# Designing a minibinder for an Endozoicomonas YceI-like protein

The target is a lipid/polyisoprenoid-binding YceI-like domain-containing protein from Endozoicomonas. The site spans a largely hydrophobic helix near its N-terminus, the strand that follows, and a neighboring sheet surface bearing threonines and acidic residues.

Target sequence: MKKKNQGKLMKFASILRAIALSGLMIGSAQAEWSLDKDHSELYFTFIKAAQVGTVGQFESIDGSISNAGKALLTVELGSLNTGIGKRDGRLREIFFQTSQYPTADIEVSLSKNLHERLEVGETEKVRVTAKVTLHGKTRRLRESLNVTLLNNRTVEVATAKPLLLDVSKFGLMPGIQALIDLAGVKSISQSVPVTFKLRFNQDAQGAT

The binder is a 71-residue miniprotein that meets this site with two helices, a strand and a loop.

Starting design: GPLSEEDKAYFAVFRAVLYEQRAKLLKQGGIVYVTYYKLDGELRSVPFHEITEDEWVEMFRAFMARLAAAQ

The two are predicted to dock like this:
């Protein structure tokens, strides 16, 4: 990138951060429930060379449940950790392309009053459609989730069975092939099991 | 039409800055929305996670057109 062009791009970025005069605004709306990051986790698994399983984690996730019962989980893909720094860099740059697609988003509709039906300590298994946005593409998965009322202000949402992501539906097969070539392995699994256990705390302003 | 090579660079910055602002808002909790005037002048508000690739380009073009008109 030429030096003059980079200066113009940096000025453009500064204008964009500082000004809403162009008719563009970004803001947030309050949710009834917010993710407790210290008690929430998300794991993924892949198999290389048909035999070697690796479990990775995303260390930065955010989430909310709205008044209407829409649960959203946002995964910072650059926060992935597989235990090997070189592999993690390749996953960020080549597979996920996190400079272009920094997050994955998972949206699920839960019943608006599901937490009101549960007694403390009770778990209900719910069947949902998970709307997954990854690598600029959105796909729907039918899944079962366990919803537990831990106390009157705390709900836990967990996968009942692992989510099985077919990464070919997200335009990720070229990234798989590039990783195969770089690592010198004969295969990397197209099906990626994902599990999570997410704790949500009710926001004080959302309580009734 | 497709973005020019110069516009592709500005689009990449546009996208990166909006994701940067989203990340800050997510730490405060809640659901992040983008509100913008479309090219036809209609006001649109969309949850950030629902923005499609086509809408990213539409938002960018609307922003660039309004920025050019404001100079």
């Amino acid at each position: 990138m030429k030096k003059k062009n980079q200066g113009k791009l940096m000025k453009f970025a500064s204008i964009l951060r500082a000004i809403a005069l162009s008719g563009l605004m970004i803001g947030s709306a309050q949710a009834e429930w917010s993710l407790d990051k210290d008690h929430s986790e998300l794991y993924f698994t892949f198999i290389k060379a048909a035999q070697v399983g690796t479990v990775g984690q995303f260390e930065s996730i955010d989430g909310s449940i709205s008044n209407a019962g829409k649960a959203l989980l946002t995964v910072e893909l650059g926060s992935l950790n597989t235990g090997i720094g070189k592999r993690d860099g390749r996953l960020r740059e080549i597979f996920f392309q996190t400079s272009q697609y920094p997050t994955a988003d998972i949206e699920v509709s839960l019943s608006k009053n599901l937490h009101e039906r549960l007694e403390v300590g009770e778990t209900e298994k719910v069947r949902v459609t998970a709307k997954v946005t990854l690598h600029g593409k959105t796909r729907r998965l039918r899944e079962s989730l366990n919803v537990t009322l831990l106390n009157n202000r705390t709900v836990e949402v967990a996968t009942a069975k692992p989510l099985l992501l077919d990464v070919s539906k997200f335009g990720l097969m070229p990234g798989i092939q590039a990783l195969i070539d770089l690592a010198g392995v004969k295969s990397i699994s197209q099906s990626v099991p994902v599990t999570f256990k997410l704790r949500f705390n009710q926001d004080a302003q959302g309580a009734t | 039409g497709p973005l020019s090579e110069e516009d592709k660079a500005y689009f990449a910055v546009f996208r990166a800055v909006l994701y940067e602002q989203r990340a800050k808002l997510l730490k405060q909790g809640g659901i992040v929305y983008v509100t913008y005037y479309k090219l036809d002048g209609e006001l649109r508000s969309v949850p950030f996670h629902e923005i499609t690739e086509d809408e990213w380009v539409e938002m960018f073009r609307a922003f660039m057109a309004r920025l050019a008109a404001a100079q």

All structures and outcomes here come from a structure prediction model, so real binding may differ. Each variant is compared with its parent, the best design up to that point.

## The binder's first helix

Binder Ala23 only grazes target Glu76. What does Ala23→Lys do?

It is predicted to strengthen binding, and the edit is carried forward. Lys23 rests against target Glu76. The likely advantage is that lysine reaches farther than alanine and brings a positive charge toward an acidic side chain.

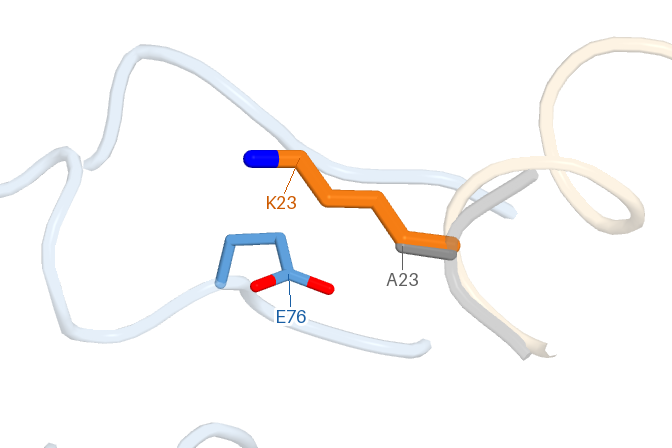
Ala23→Lys beside target Glu76, with the old side chain in gray, the new one in orange and the target in blue. Each close-up shows one of several predicted models, with close polar atoms joined by dashes; the discussion ignores those that don't recur across predictions.

Binder Phe14 lies against target Phe12, Leu16 and Leu24. How does Phe14→Val fare?

This edit is predicted to strengthen binding and joins Lys23 in the parent. Val14 meets target Ile15 and Ile19, and nearby contacts rearrange. Binder Tyr10 and Val13 gain target Ile15, and binder Val17 gains target Phe12. Meanwhile, binder Ala9 and Tyr10 leave target Leu9, and Tyr10 also leaves Phe12. The smaller side chain may let the two hydrophobic helices settle into a better fit.

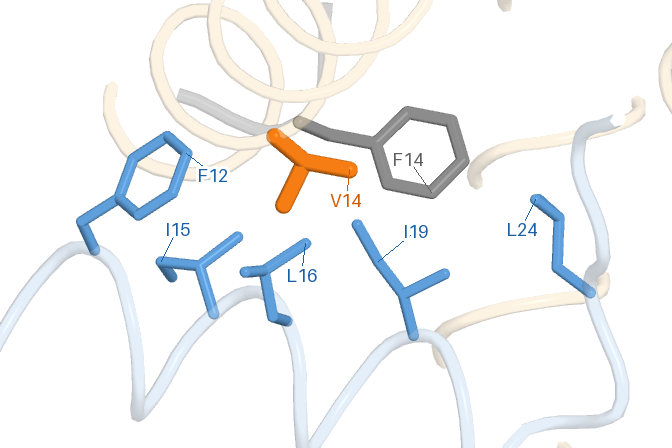
Phe14→Val with target Phe12, Ile15, Leu16, Ile19 and Leu24.

## The paired strands

Binder Tyr33 forms a backbone hydrogen bond with target Gly27 and touches target Ala29. What follows from Tyr33→Trp?

Predicted binding is essentially unchanged, so the parent keeps tyrosine. Trp33 retains the hydrogen bond but loses the Ala29 contact, suggesting that this position contributes mainly through its backbone.

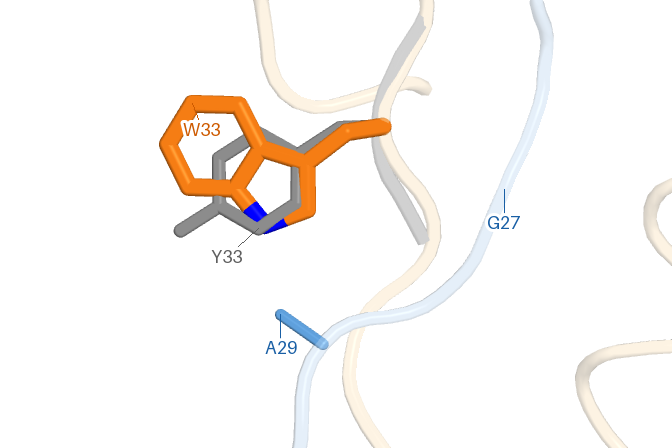
Tyr33→Trp with target Gly27 and Ala29.

Next along the binder's strand, Val34 nestles against target Leu24 and Ile26. What is the effect of Val34→Leu?

The edit is predicted to weaken binding greatly and is dropped. Leu34 keeps target Leu24 but loses Ile26, and binder Val14 parts from target Ile19. Both side chains are hydrophobic, so shape probably matters: valine is shorter and branches close to the backbone, which suits a strand.

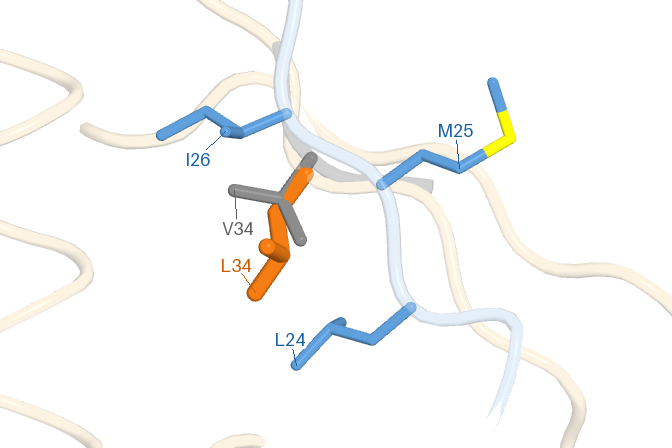
Val34→Leu with target Leu24, Met25 and Ile26.

Binder Tyr36 also leans on target Leu24. What happens with Tyr36→Arg?

Predicted binding weakens sharply, and tyrosine stays. The binder can no longer be placed reliably, so its new contacts are unknown. A charged side chain may be a poor substitute for an aromatic ring beside leucine.

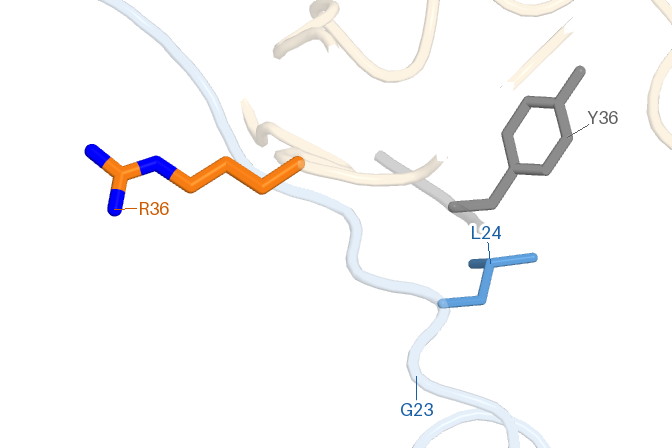
Tyr36→Arg, laid onto the parent's pose, with target Gly23 and Leu24.

## The second helix and the start of the strand

Glu55, in the binder's second helix, makes no lasting contact with the target. How does Glu55→Asp compare with the parent?

It is predicted to weaken binding and is not kept. Asp55 has no steady partner either, but binder Val17 and Gln21 lose target Leu16, and binder Leu18 loses target Ile19. Aspartate favors helices less than glutamate does, so the effect may travel through the binder's own fold.

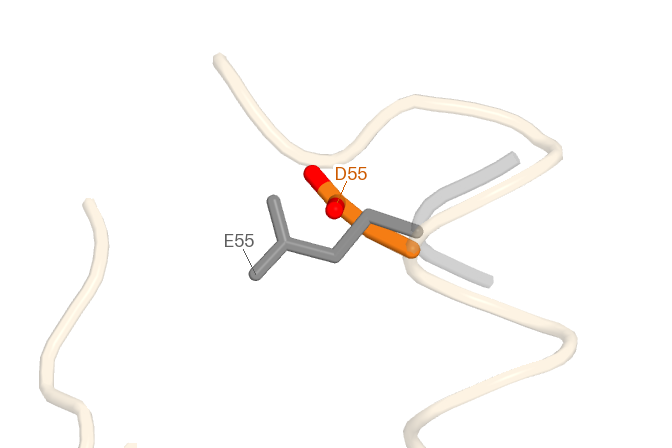
Glu55→Asp, with no target residue near enough to be drawn.

On the binder's strand, Ile31 makes a backbone hydrogen bond with target Ala29 and touches target Ser66. What does Ile31→Thr change?

The variant is predicted to bind more weakly, so isoleucine remains. Thr31 preserves the backbone bond but gives up Ser66. Since both residues suit strands, the cost plausibly comes from threonine's smaller, more polar surface.

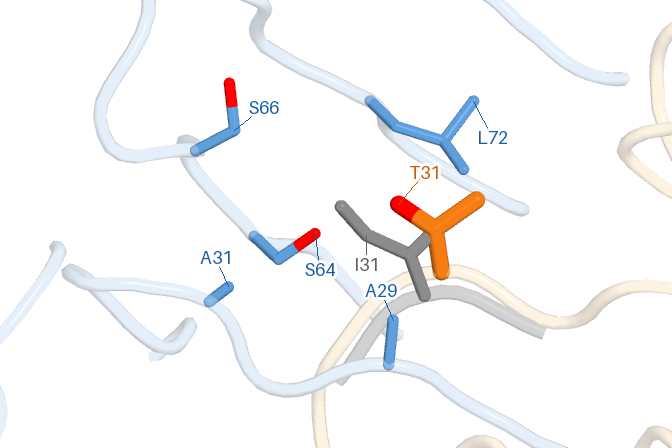
Ile31→Thr with target Ala29, Ala31, Ser64, Ser66 and Leu72.

Met59, in the binder's second helix, just brushes target Leu24. What comes of Met59→Phe?

A large weakening of binding is predicted, and the parent stands. No dependable arrangement of the complex emerges. One possibility is that a rigid ring cannot fit where flexible methionine does.

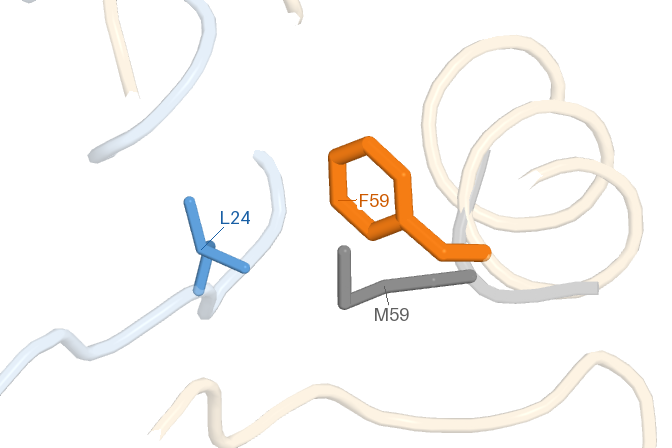
Met59→Phe with target Leu24.

In the same helix, binder Glu53 makes only glancing contact with target Tyr101 and Gly136. How does Glu53→Leu turn out?

It is predicted to weaken binding severely and is discarded. The binder's position becomes uncertain, and the faint original contacts do not explain why. Exchanging a charge for a hydrophobic group might disturb the binder itself.

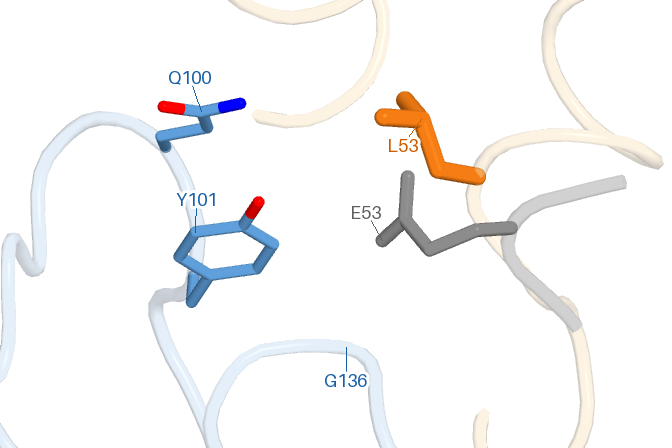
Glu53→Leu, laid onto the parent's pose, with target Gln100, Tyr101 and Gly136.

Back on the strand, binder Val32 sits against target Ile26. What results from Val32→Asn?

Binding is predicted to weaken greatly, so valine is retained. Asn32 hydrogen-bonds to target Ser28 but leaves Ile26, and binder Val14 loses target Ile19. The new polar bond apparently cannot repay the lost hydrophobic packing.

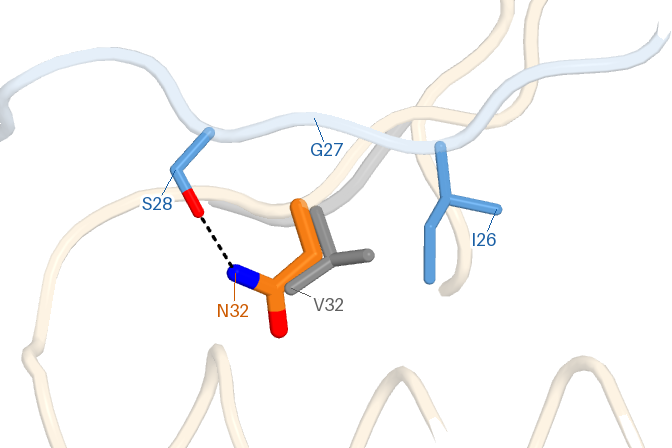
Val32→Asn with target Ile26, Gly27 and Ser28.

## Along the first helix and the adjoining strand

In the parent, binder Val13 touches Ile15 on the target's helix. What does Val13→Ile do?

It leaves predicted binding about the same and is not adopted. Ile13 also touches target Ile15, so the extra carbon seems to be accommodated without adding anything useful.

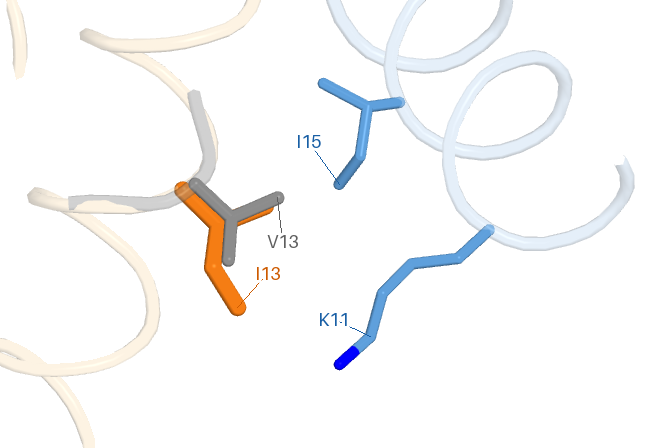
Val13→Ile with target Lys11 and Ile15.

Binder Lys23 lies against target Glu76. How does Lys23→Gln fare?

This edit is predicted to weaken binding substantially, and lysine stays. Gln23 still touches Glu76 and even hydrogen-bonds to it. Because lysine outperforms both neutral residues tried here, alanine and glutamine, its positive charge probably matters more than contact alone.

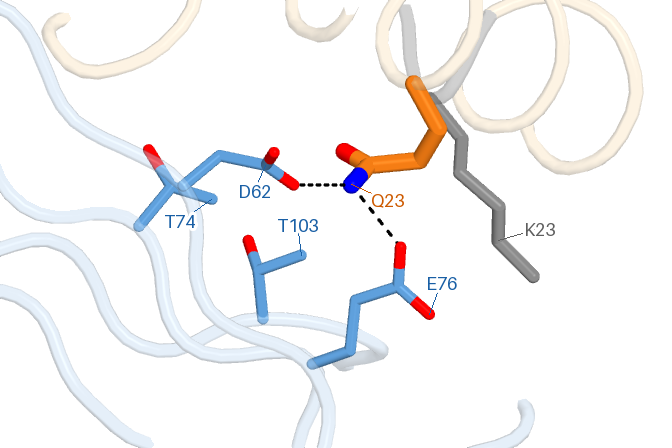
Lys23→Gln with target Asp62, Thr74, Glu76 and Thr103.

Binder Leu26 rests on target Asp62 and Thr74. What is the effect of Leu26→Lys?

Predicted binding is far weaker, so the parent keeps leucine. Lys26 holds both contacts and adds a salt bridge to Asp62, but binder Lys23 loses target Glu76. Another positive charge near binder Arg22 and Lys23 may unsettle their arrangement, and the salt bridge may not offset the cost of drawing lysine out of water.

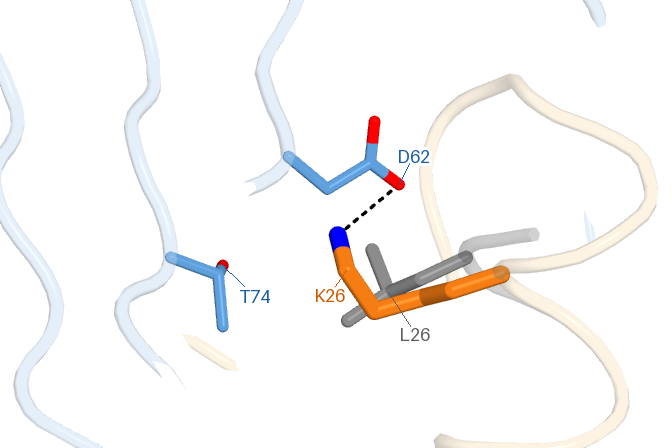
Leu26→Lys with target Asp62 and Thr74.

Binder Arg22 hydrogen-bonds to target Thr74 and Thr103 and forms a salt bridge with target Asp105. What happens with Arg22→Lys?

The swap is predicted to weaken binding greatly and is dropped. The complex has no trustworthy pose from which to read contacts. Lysine preserves the charge, but its amine probably cannot span the partners reached by arginine's broad guanidinium group.

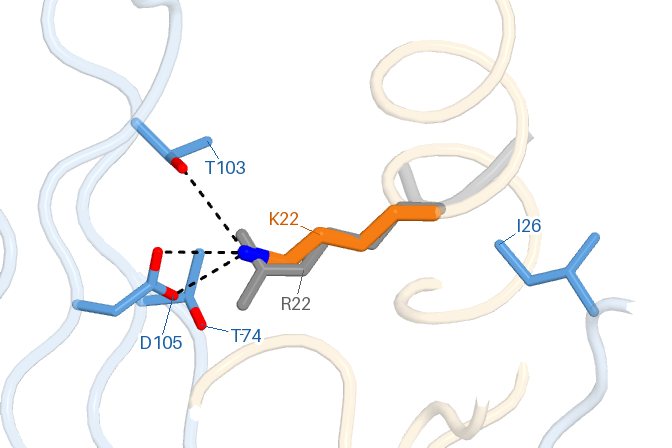
Arg22→Lys with target Ile26, Thr74, Thr103 and Asp105.

On the binder's strand, Val32 contacts target Ile26. How does Val32→His compare?

It is predicted to weaken binding sharply, leaving the parent unchanged. His32 lies against target Ser28 instead of Ile26. Elsewhere, binder Val17 trades target Leu16 for Ile19, binder Tyr33 settles against target Gly27, and binder Glu50 gains a salt bridge to target Lys131. Binder Leu18 and Gln21 lose target Ile19 and Leu16, respectively. As with asparagine, the likely problem is a polar side chain abandoning Ile26 and disturbing the nearby packing.

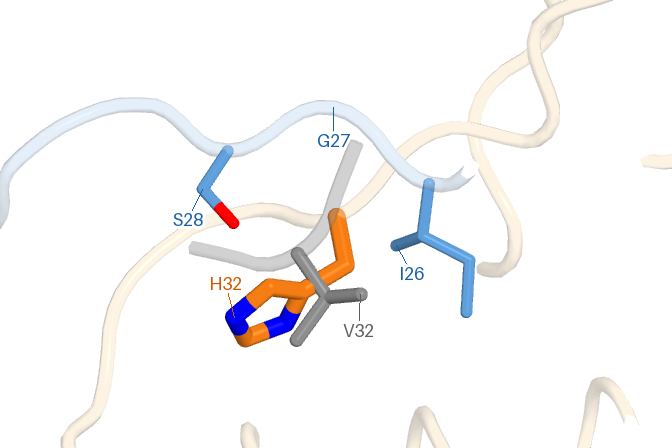
Val32→His with target Ile26, Gly27 and Ser28.

Arg15, in the binder's first helix, only skims target Gln100 and Tyr101. What follows from Arg15→Phe?

Much weaker binding is predicted, and arginine remains. The variant cannot be positioned with confidence. The parent's light contacts do not account for so large an effect, although the lost charge or the added hydrophobic ring could play a part.

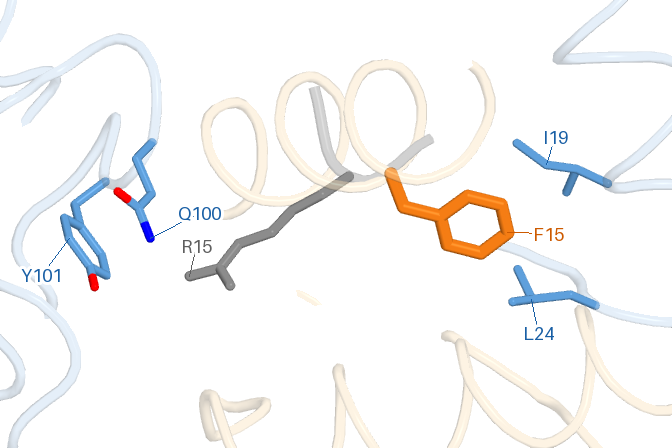
Arg15→Phe, laid onto the parent's pose, with target Ile19, Leu24, Gln100 and Tyr101.

## The whole interface

The best design carries Ala23→Lys and Phe14→Val. It is predicted to bind far more strongly than the starting design, and its interface is modelled with confidence.

Final design: GPLSEEDKAYFAVVRAVLYEQRKKLLKQGGIVYVTYYKLDGELRSVPFHEITEDEWVEMFRAFMARLAAAQ

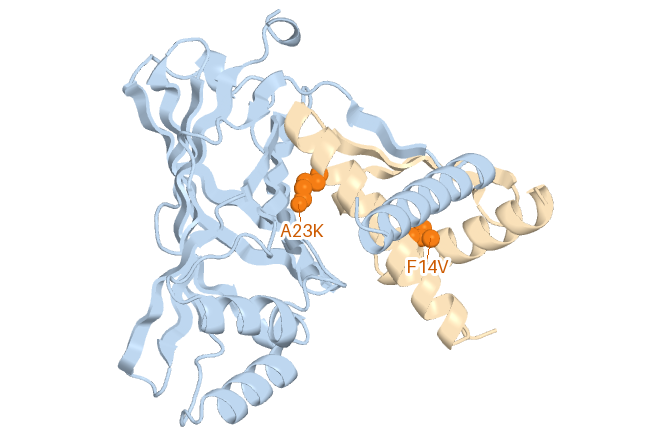
The final complex, with the target in pale blue, the binder in pale orange and the side chains that differ from the start as orange spheres.

Against the target's helix, the predictions favor closely fitting hydrophobic side chains. Binder position 14 does better with valine, which meets target Ile15 and Ile19, than with phenylalanine, while position 13 accepts valine or isoleucine. Binder Tyr10, Val17, Leu18, Phe63 and Leu67 complete this surface, though they were not varied.

Along the target's strand, they favor backbone pairing through binder positions 31, 33 and 35, supported by nonpolar packing. That means isoleucine at 31, valines at 32 and 34 against target Ile26, and tyrosine at 36 against target Leu24. Binder position 33 accepts tyrosine or tryptophan.

On the target's sheet, they favor binder Arg22 linking target Thr74, Thr103 and Asp105, a positive lysine at binder position 23 beside target Glu76, and uncharged leucine at binder position 26.

The predictions argue against polar replacements for the strand's hydrophobic residues, and against assuming that a new hydrogen bond or salt bridge is a gain. They also disfavor the seemingly mild swaps to lysine at binder position 22 and leucine at 34. Binder Arg15, Glu53, Glu55 and Met59 are each preferred over the replacement tried, so having little contact with the target does not make a position free to change.